User: The target is the Stage 0 sporulation protein A homolog from the Terrabacteria group.

Target sequence: MSCIKVLIVDDVTETRANLKRLLQLEPDIKVIGEAANGEEAIRQAEDLRPDVVLMDINMPVMNGLRASEAITLAYPAISIIILSVQGEPEYLERARLAGARDFLTKPFTIDELVKAIRQAYNPEKKHEKSWTAASDYGFA

Starting minibinder: SKEEYEKRVKDVIKALKALFEYYSKAIEADPNVSPEVKMKRKALKEAIADLEKQPPSSISPETLDYAVQLIEKVKQ

This is the structural model for those sequences.
Amino acid sequence: MSCIKVLIVDDVTETRANLKRLLQLEPDIKVIGEAANGEEAIRQAEDLRPDVVLMDINMPVMNGLRASEAITLAYPAISIIILSVQGEPEYLERARLAGARDFLTKPFTIDELVKAIRQAYNPEKKHEKSWTAASDYGFA
Amino acid sequence: SKEEYEKRVKDVIKALKALFEYYSKAIEADPNVSPEVKMKRKALKEAIADLEKQPPSSISPETLDYAVQLIEKVKQ
Repeated sequence: MSCIKVLIVDDVTETRANLKRLLQLEPDIKVIGEAANGEEAIRQAEDLRPDVVLMDINMPVMNGLRASEAITLAYPAISIIILSVQGEPEYLERARLAGARDFLTKPFTIDELVKAIRQAYNPEKKHEKSWTAASDYGFA
Repeated sequence: SKEEYEKRVKDVIKALKALFEYYSKAIEADPNVSPEVKMKRKALKEAIADLEKQPPSSISPETLDYAVQLIEKVKQ
């Protein structure tokens, strides 16, 4: 059975519970773990080897970016999606450089999140590098 | 207002409970229903329990929005 294995990282227990509940209604998604901070996220990523990590660290943002970089370096097959209230172009570029596959600005719908998870998991697209992220820092 | 928000929270909980009862009856009538039906009932039970752990005025707008999204998702 081919299920997308998801790790949810958020320091708010209520948010993790809500996201897990909604995501697990999708037949192709299984939440296999949870973490409350970046250090737990790194340990859980190593232990559970998820396909996708949802990095929902609102503050401090740098902790989530640091964890994303560490996970991506150690486990490049893991796709990271950052969920944040901050959507400034410089922050988005820093998230991409830390290894994030995608970035969703709050508020988002669960359908938007599910679409992002499926896109990040897509085996064909996992081997595509984003040339625009390395050479395109357009703020316009 | 505070009273309007509390009423909306109570209305959302009432909707979740109605859906929970509907799916509970569906499972009782046919224990071989799809895993999807069982997962919907479970999600509804958990959401109701979490919402009722605190007074309606304490429910965050984000949590209320997730509950509304659950209602819509379950109805699909």

Expert: All structures and binding effects discussed here are computed predictions, not laboratory measurements.

User: After Gln54Arg and Thr63Asn, does the binder bind the target more or less avidly?

Expert: Far less avidly, the prediction suggests. Binder Thr63, in helix 3, starts out hydrogen-bonded to target Glu14 and Asn18, while Gln54, in a binder loop, only grazes Glu14. The variant has no reliable placement on the target, so its contacts are unknown and neither swap can be singled out.

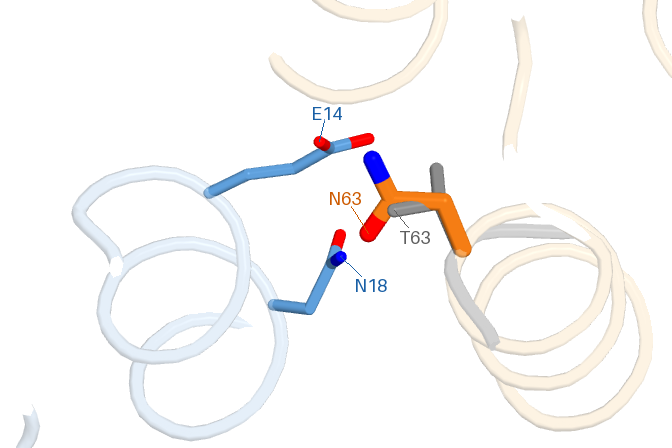
Thr63Asn laid onto the earlier design's pose, with the old side chain gray, the new one orange and target Glu14 and Asn18 blue. Each close-up shows one of several predicted models, with close polar atoms joined by dashes; the text goes by what most predictions agree on, which may be fewer bonds.

User: Is the starting binder improved by Ala43Pro and Asp50Thr?

Expert: It appears not; predicted binding worsens sharply, and the docking becomes uncertain. In the binder's helix 2, Ala43 rests against target Arg21 and Asp50 forms a salt bridge with it. Threonine lacks the negative charge and proline tends to disrupt helices, so either swap could be responsible.

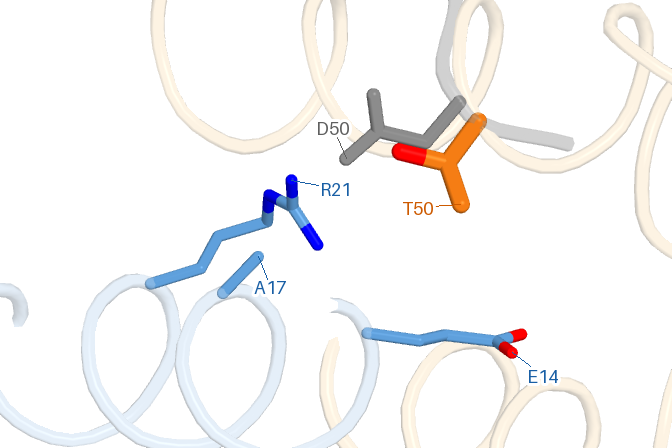
Asp50Thr laid onto the earlier design's pose, with target Glu14, Ala17 and Arg21.

User: Is the variant with Glu46Ala and Gln69Met predicted to be the better binder?

Expert: No, predicted far worse, with no dependable bound arrangement. Binder Glu46 originally just brushes target Arg21, while binder Gln69 lies against target Thr109 and hydrogen-bonds to the backbone of Ile110. Methionine lacks glutamine's hydrogen-bonding amide, though removing a negative charge near Arg21 may also matter.

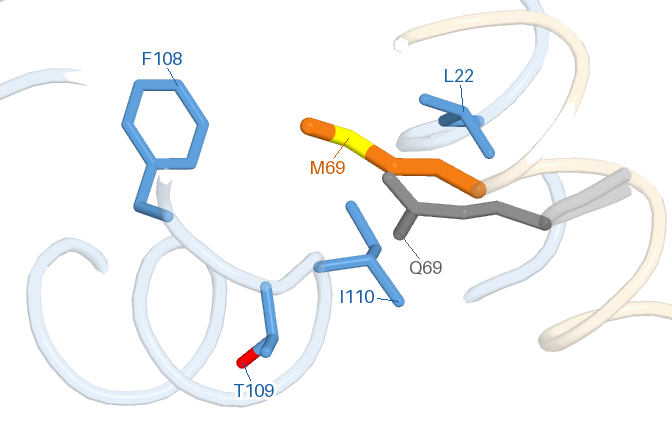
Gln69Met with target Leu22, Phe108, Thr109 and Ile110.

User: Is binding impaired by Ala47Gly and Lys73Gly?

Expert: Yes, severely impaired in the prediction, which cannot place the variant with confidence. Binder Ala47 normally touches target Arg21, and binder Lys73 lies along target Leu25 while forming salt bridges with Glu26 and Asp111. Glycine offers neither side-chain packing nor charge, and it may also loosen both helices.

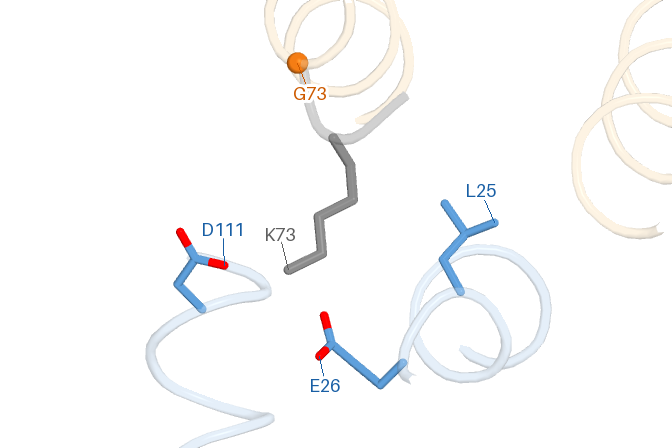
Lys73Gly laid onto the earlier design's pose, with target Leu25, Glu26 and Asp111.

User: Is binding to the target worse or better with Gln54Lys and Ser60Glu?

Expert: Worse, as modelled. Both binder loop residues initially skim target Glu14. Lys54 now forms a salt bridge with it, while Glu60 makes no lasting contact. Elsewhere, binder Glu46 settles against target Arg21, but the hydrogen bonds from binder Glu62 to target Thr15 and from binder Thr63 to target Asn18 disappear. The new charge pair apparently fails to offset the costs.

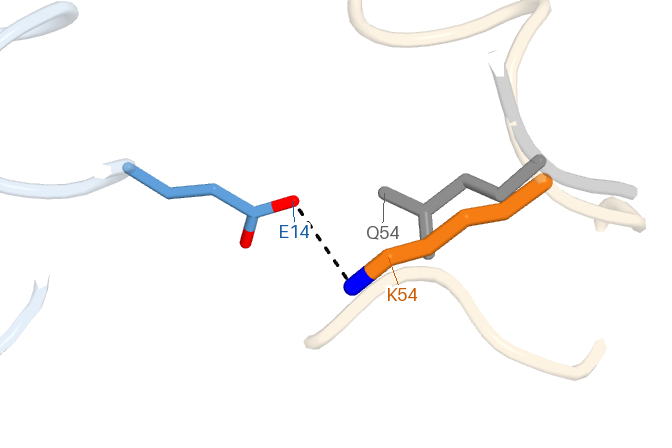
Gln54Lys with target Glu14.

User: After Ala47Leu alone, does the binder bind more or less avidly?

Expert: Less avidly, by the prediction. Leucine sits against target Arg21 just as alanine does, so the contacts don't explain the decline. There may be little room for a larger side chain here.

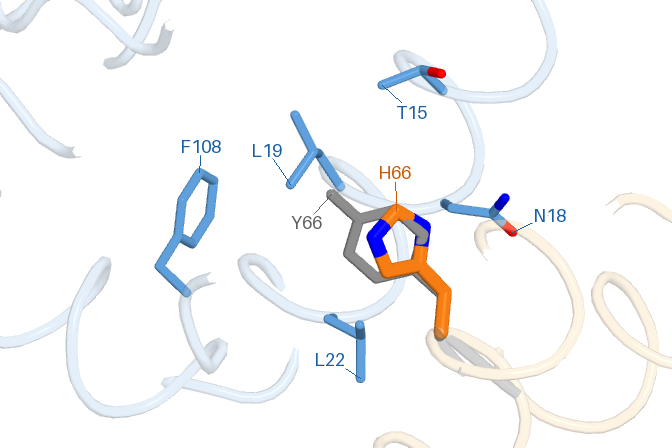
Ala47Leu with target Asn18 and Arg21.

User: Is the variant with Gln54Met and Tyr66His expected to keep, gain or lose binding?

Expert: It is expected to lose a great deal, and no trustworthy complex emerges. Binder Tyr66 originally nestles against target Asn18, Leu19 and Leu22, whereas binder Gln54 hardly reaches target Glu14. The more polar histidine may suit those leucines poorly, although its effect isn't isolated.

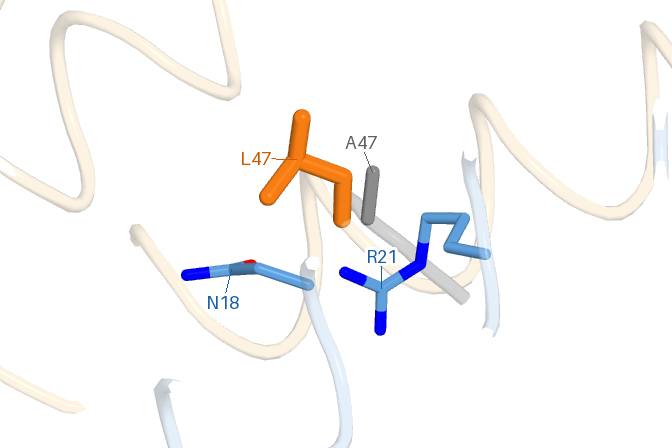
Tyr66His laid onto the earlier design's pose, with target Asn18, Leu19 and Leu22.

User: Is this binder improved by Ile59Val and Tyr66Leu?

Expert: It appears not; computed binding worsens. Binder loop position 59 has no persistent target contact with either side chain. Leu66 keeps tyrosine's contacts with target Asn18 and Leu22 but touches Thr15 instead of Leu19. Binder Glu46 gains packing and a backbone hydrogen bond with target Arg21. However, binder Glu62 and Thr63 lose their hydrogen bonds to target Glu14, Thr15 and Asn18, and Glu62 approaches the target's similarly charged Asp10. That disturbed polar patch may account for the decline.

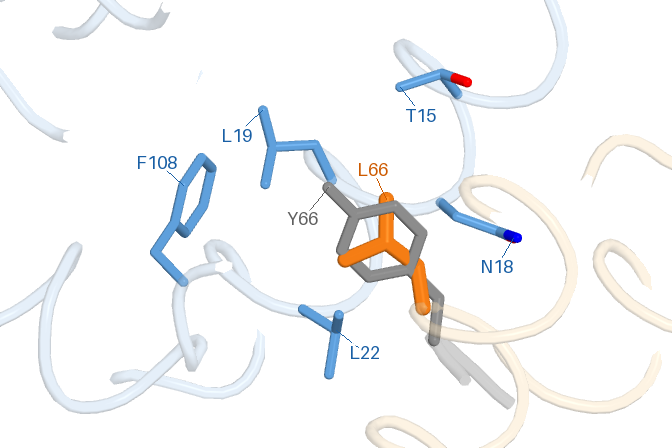
Tyr66Leu with target Thr15, Asn18, Leu19 and Leu22.

User: Is the Ala43Ser variant predicted to be the better binder here?

Expert: No, predicted comparable. Alanine's packing against target Arg21 gives way to serine's faint contact with Arg21 and Leu25. Binder Glu46 now leans on Arg21, perhaps compensating. The starting sequence remains the best design so far.

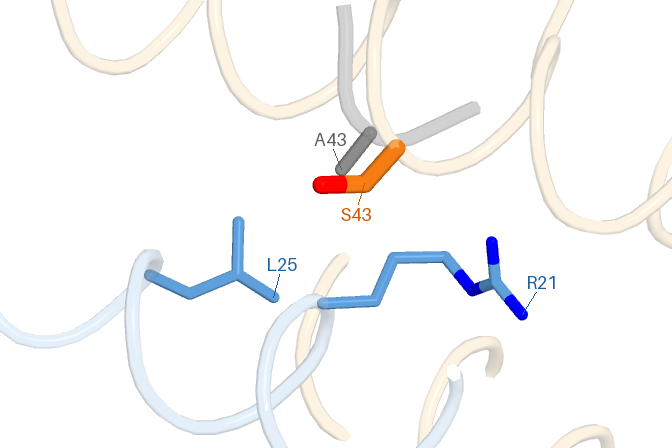
Ala43Ser with target Arg21 and Leu25.

User: Is binding impaired by Tyr66Val?

Expert: Yes, predicted binding is greatly impaired, and the binder's position is left unresolved. This lone swap points to the importance of binder position 66. Valine is hydrophobic, but it is probably too short to replace tyrosine against target Asn18, Leu19 and Leu22, and its branching next to the backbone is less favorable in a helix.

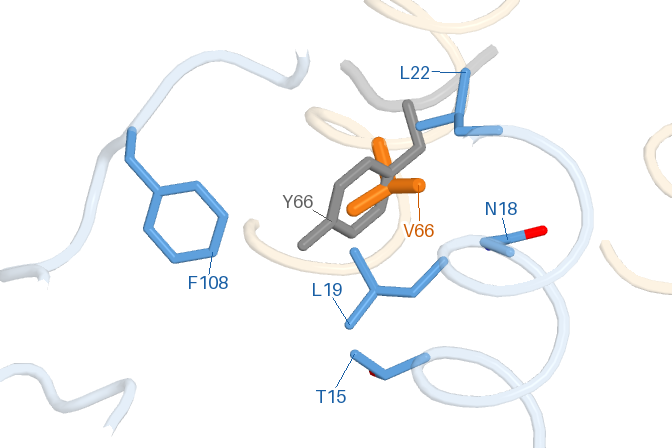
Tyr66Val with target Asn18, Leu19, Leu22 and Phe108.

User: Is binding worse or better with Ala47Val?

Expert: Far worse, according to the prediction. Valine retains alanine's contact with target Arg21, and binder Met39 and Glu46 gain packing against target Gln24 and Arg21, respectively. Yet binder Thr63 loses its hydrogen bond to target Asn18. Extra bulk at position 47 may shift the fit unfavorably, even as new contacts appear.

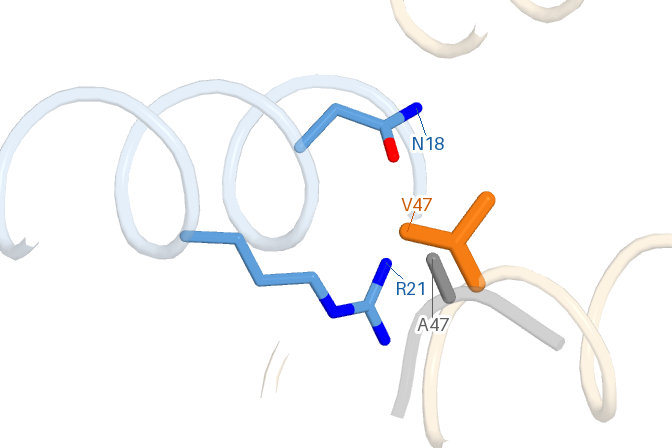
Ala47Val with target Asn18 and Arg21.

User: Should I expect the variant with Ala47Leu and Tyr66Leu to keep, gain or lose binding?

Expert: It is predicted to lose heavily. Binder Leu47 still meets target Arg21, and binder Leu66 touches target Thr15, Asn18 and Leu22, missing tyrosine's contact with Leu19. Binder Glu62 adds packing against target Thr15, and binder Gln69 adds a hydrogen bond to the backbone of target Phe108. These contacts don't explain so large a drop, though Ala47Leu is already unfavorable alone.

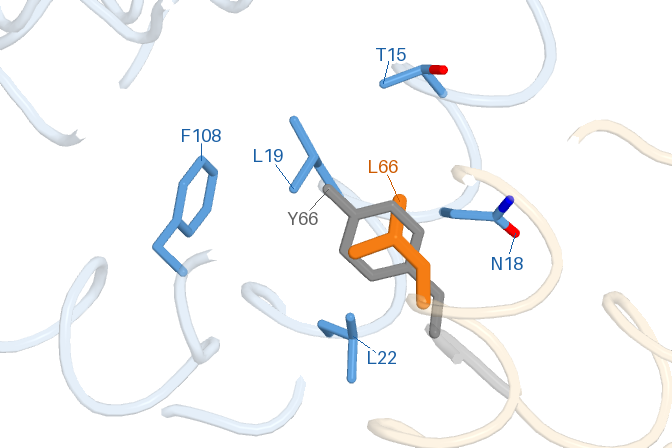
Tyr66Leu with target Thr15, Asn18, Leu19, Leu22 and Phe108.

User: After Ala47Gly and Glu62Arg, does the binder bind more or less avidly?

Expert: Less avidly, it seems from the modelling. Binder Glu62 originally hydrogen-bonds to target Thr15 and forms a salt bridge with Lys106. Arginine gives up both and puts a positive charge beside that lysine, which probably repels it. Binder Gly47 keeps only a trace of alanine's contact with target Arg21, and binder Thr63 loses its bond to target Asn18. Both swaps could contribute.

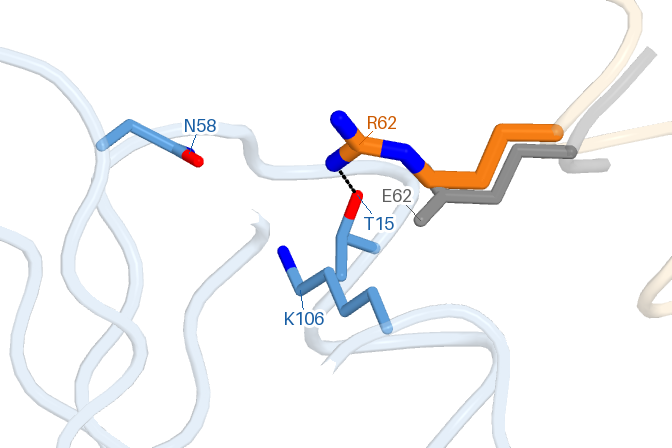
Glu62Arg with target Thr15, Asn58 and Lys106.

User: Is this binder improved by Glu46Leu?

Expert: It appears not; predicted binding falls steeply, leaving no convincing docked structure. Binder Glu46 has only marginal contact with target Arg21, which doesn't explain the size of the loss. Its negative charge may help attract the arginine, an idea that also fits the variant containing Glu46Ala.

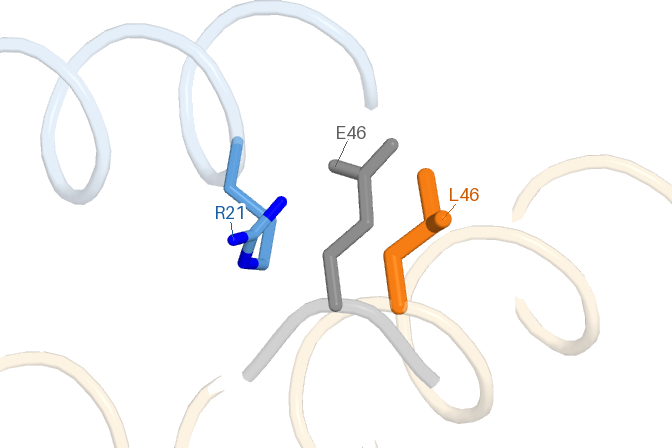
Glu46Leu with target Arg21.

User: Is the Ala43Val variant predicted to be the better binder here?

Expert: Yes, predicted better. Valine preserves alanine's contact with target Arg21 and also reaches Leu25, while binder Met39 comes to rest against target Gln24. A somewhat larger nonpolar side chain seems to cover hydrophobic surface that alanine and serine leave largely unused. This becomes the best design so far, and Val43 is carried forward.

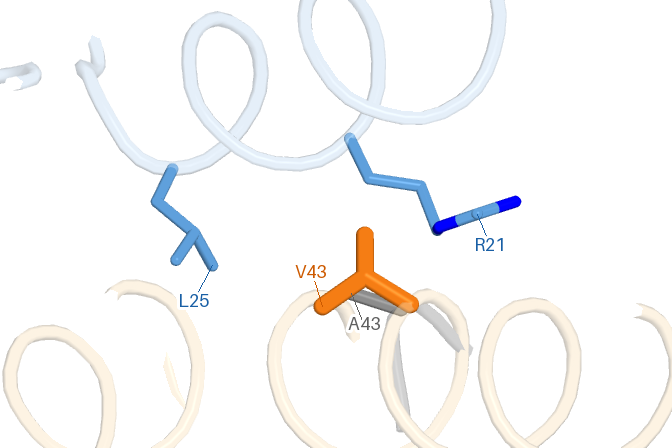
Ala43Val with target Arg21 and Leu25.

User: Is binding impaired by adding Lys40Leu to that design?

Expert: Yes, strongly impaired in the prediction. Binder Lys40, in helix 2, scarcely meets target Leu25, whereas leucine sits snugly against it. That added contact doesn't account for the result; the lysine's charge may matter in some less direct way. Lys40 stays.

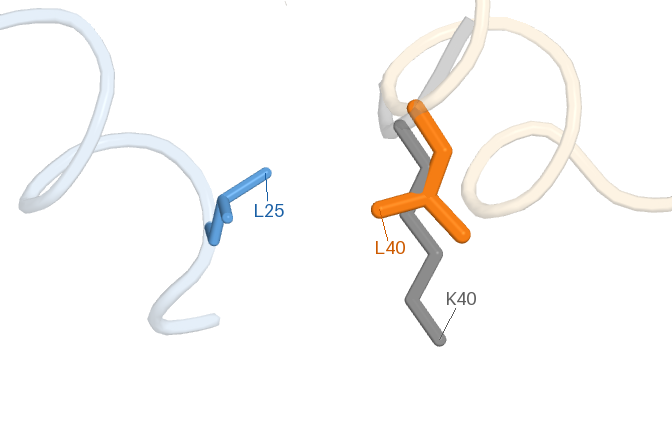
Lys40Leu with target Leu25.

User: Is binding worse or better with Thr63Asn and Tyr66Leu added to the Val43 design?

Expert: Better, as predicted, and both swaps are kept. In the Val43 design, binder Thr63 hydrogen-bonds to target Glu14. Asn63 instead rests against Glu14 and hydrogen-bonds to target Thr15 and Asn18, as suits an amide that can both donate and accept. Binder Leu66 retains tyrosine's contacts with target Asn18, Leu19 and Leu22. Binder Glu46 and Glu62 also gain packing against target Arg21 and Lys106, respectively.

Each swap appears earlier in poorer variants, with other partners and without Val43, and there Leu66 misses Leu19. Their value probably depends on their neighbors, and neither can take the credit alone.

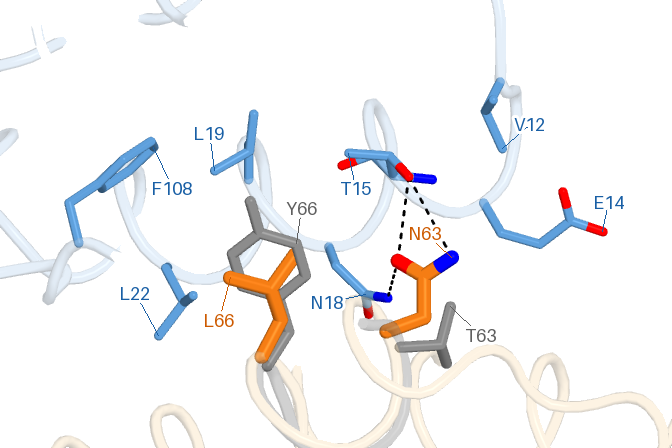
Tyr66Leu and Thr63Asn with target Glu14, Thr15, Asn18, Leu19 and Leu22.

User: Which design is best overall?

Expert: The one carrying Ala43Val, Thr63Asn and Tyr66Leu. It is predicted to bind far better than the starting design, and its interface is modelled with confidence.

Final sequence: SKEEYEKRVKDVIKALKALFEYYSKAIEADPNVSPEVKMKRKVLKEAIADLEKQPPSSISPENLDLAVQLIEKVKQ

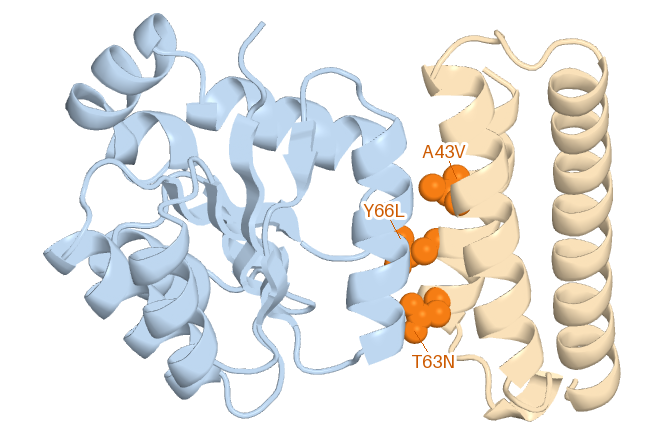
The whole final complex, with the target pale blue, the binder pale orange and the side chains that differ from the start as orange spheres.

User: What does this target want from a binder?

Expert: On the binder's helix 2, the predictions favor surrounding target Arg21 with acidic Glu46 and Asp50, a small alanine at 47 and a compact hydrophobic valine at 43 that also reaches target Leu25. Binder Met39 extends this surface to target Gln24.

On helix 3, they favor a hydrophobic center with polar ends. Binder Leu66 covers target Leu19 and Leu22, with binder Leu70 also against Leu22. At one end, binder Glu62 pairs with target Lys106, and binder Asn63, favored together with Leu66 and Val43, hydrogen-bonds to target Thr15 and Asn18. At the other, binder Gln69 bonds to the target backbone at Phe108 and Ile110, and binder Lys73 supplies a positive charge for target Glu26 and Asp111.

In the binder, the predictions argue against leucine or valine at 47, valine at 66, and leucine at 40 or 46. Less certainly, since these come from paired swaps, they disfavor glycine or proline in the contact helices, histidine at 66, a positive charge at 62, and giving up the polar groups at 50, 69 and 73.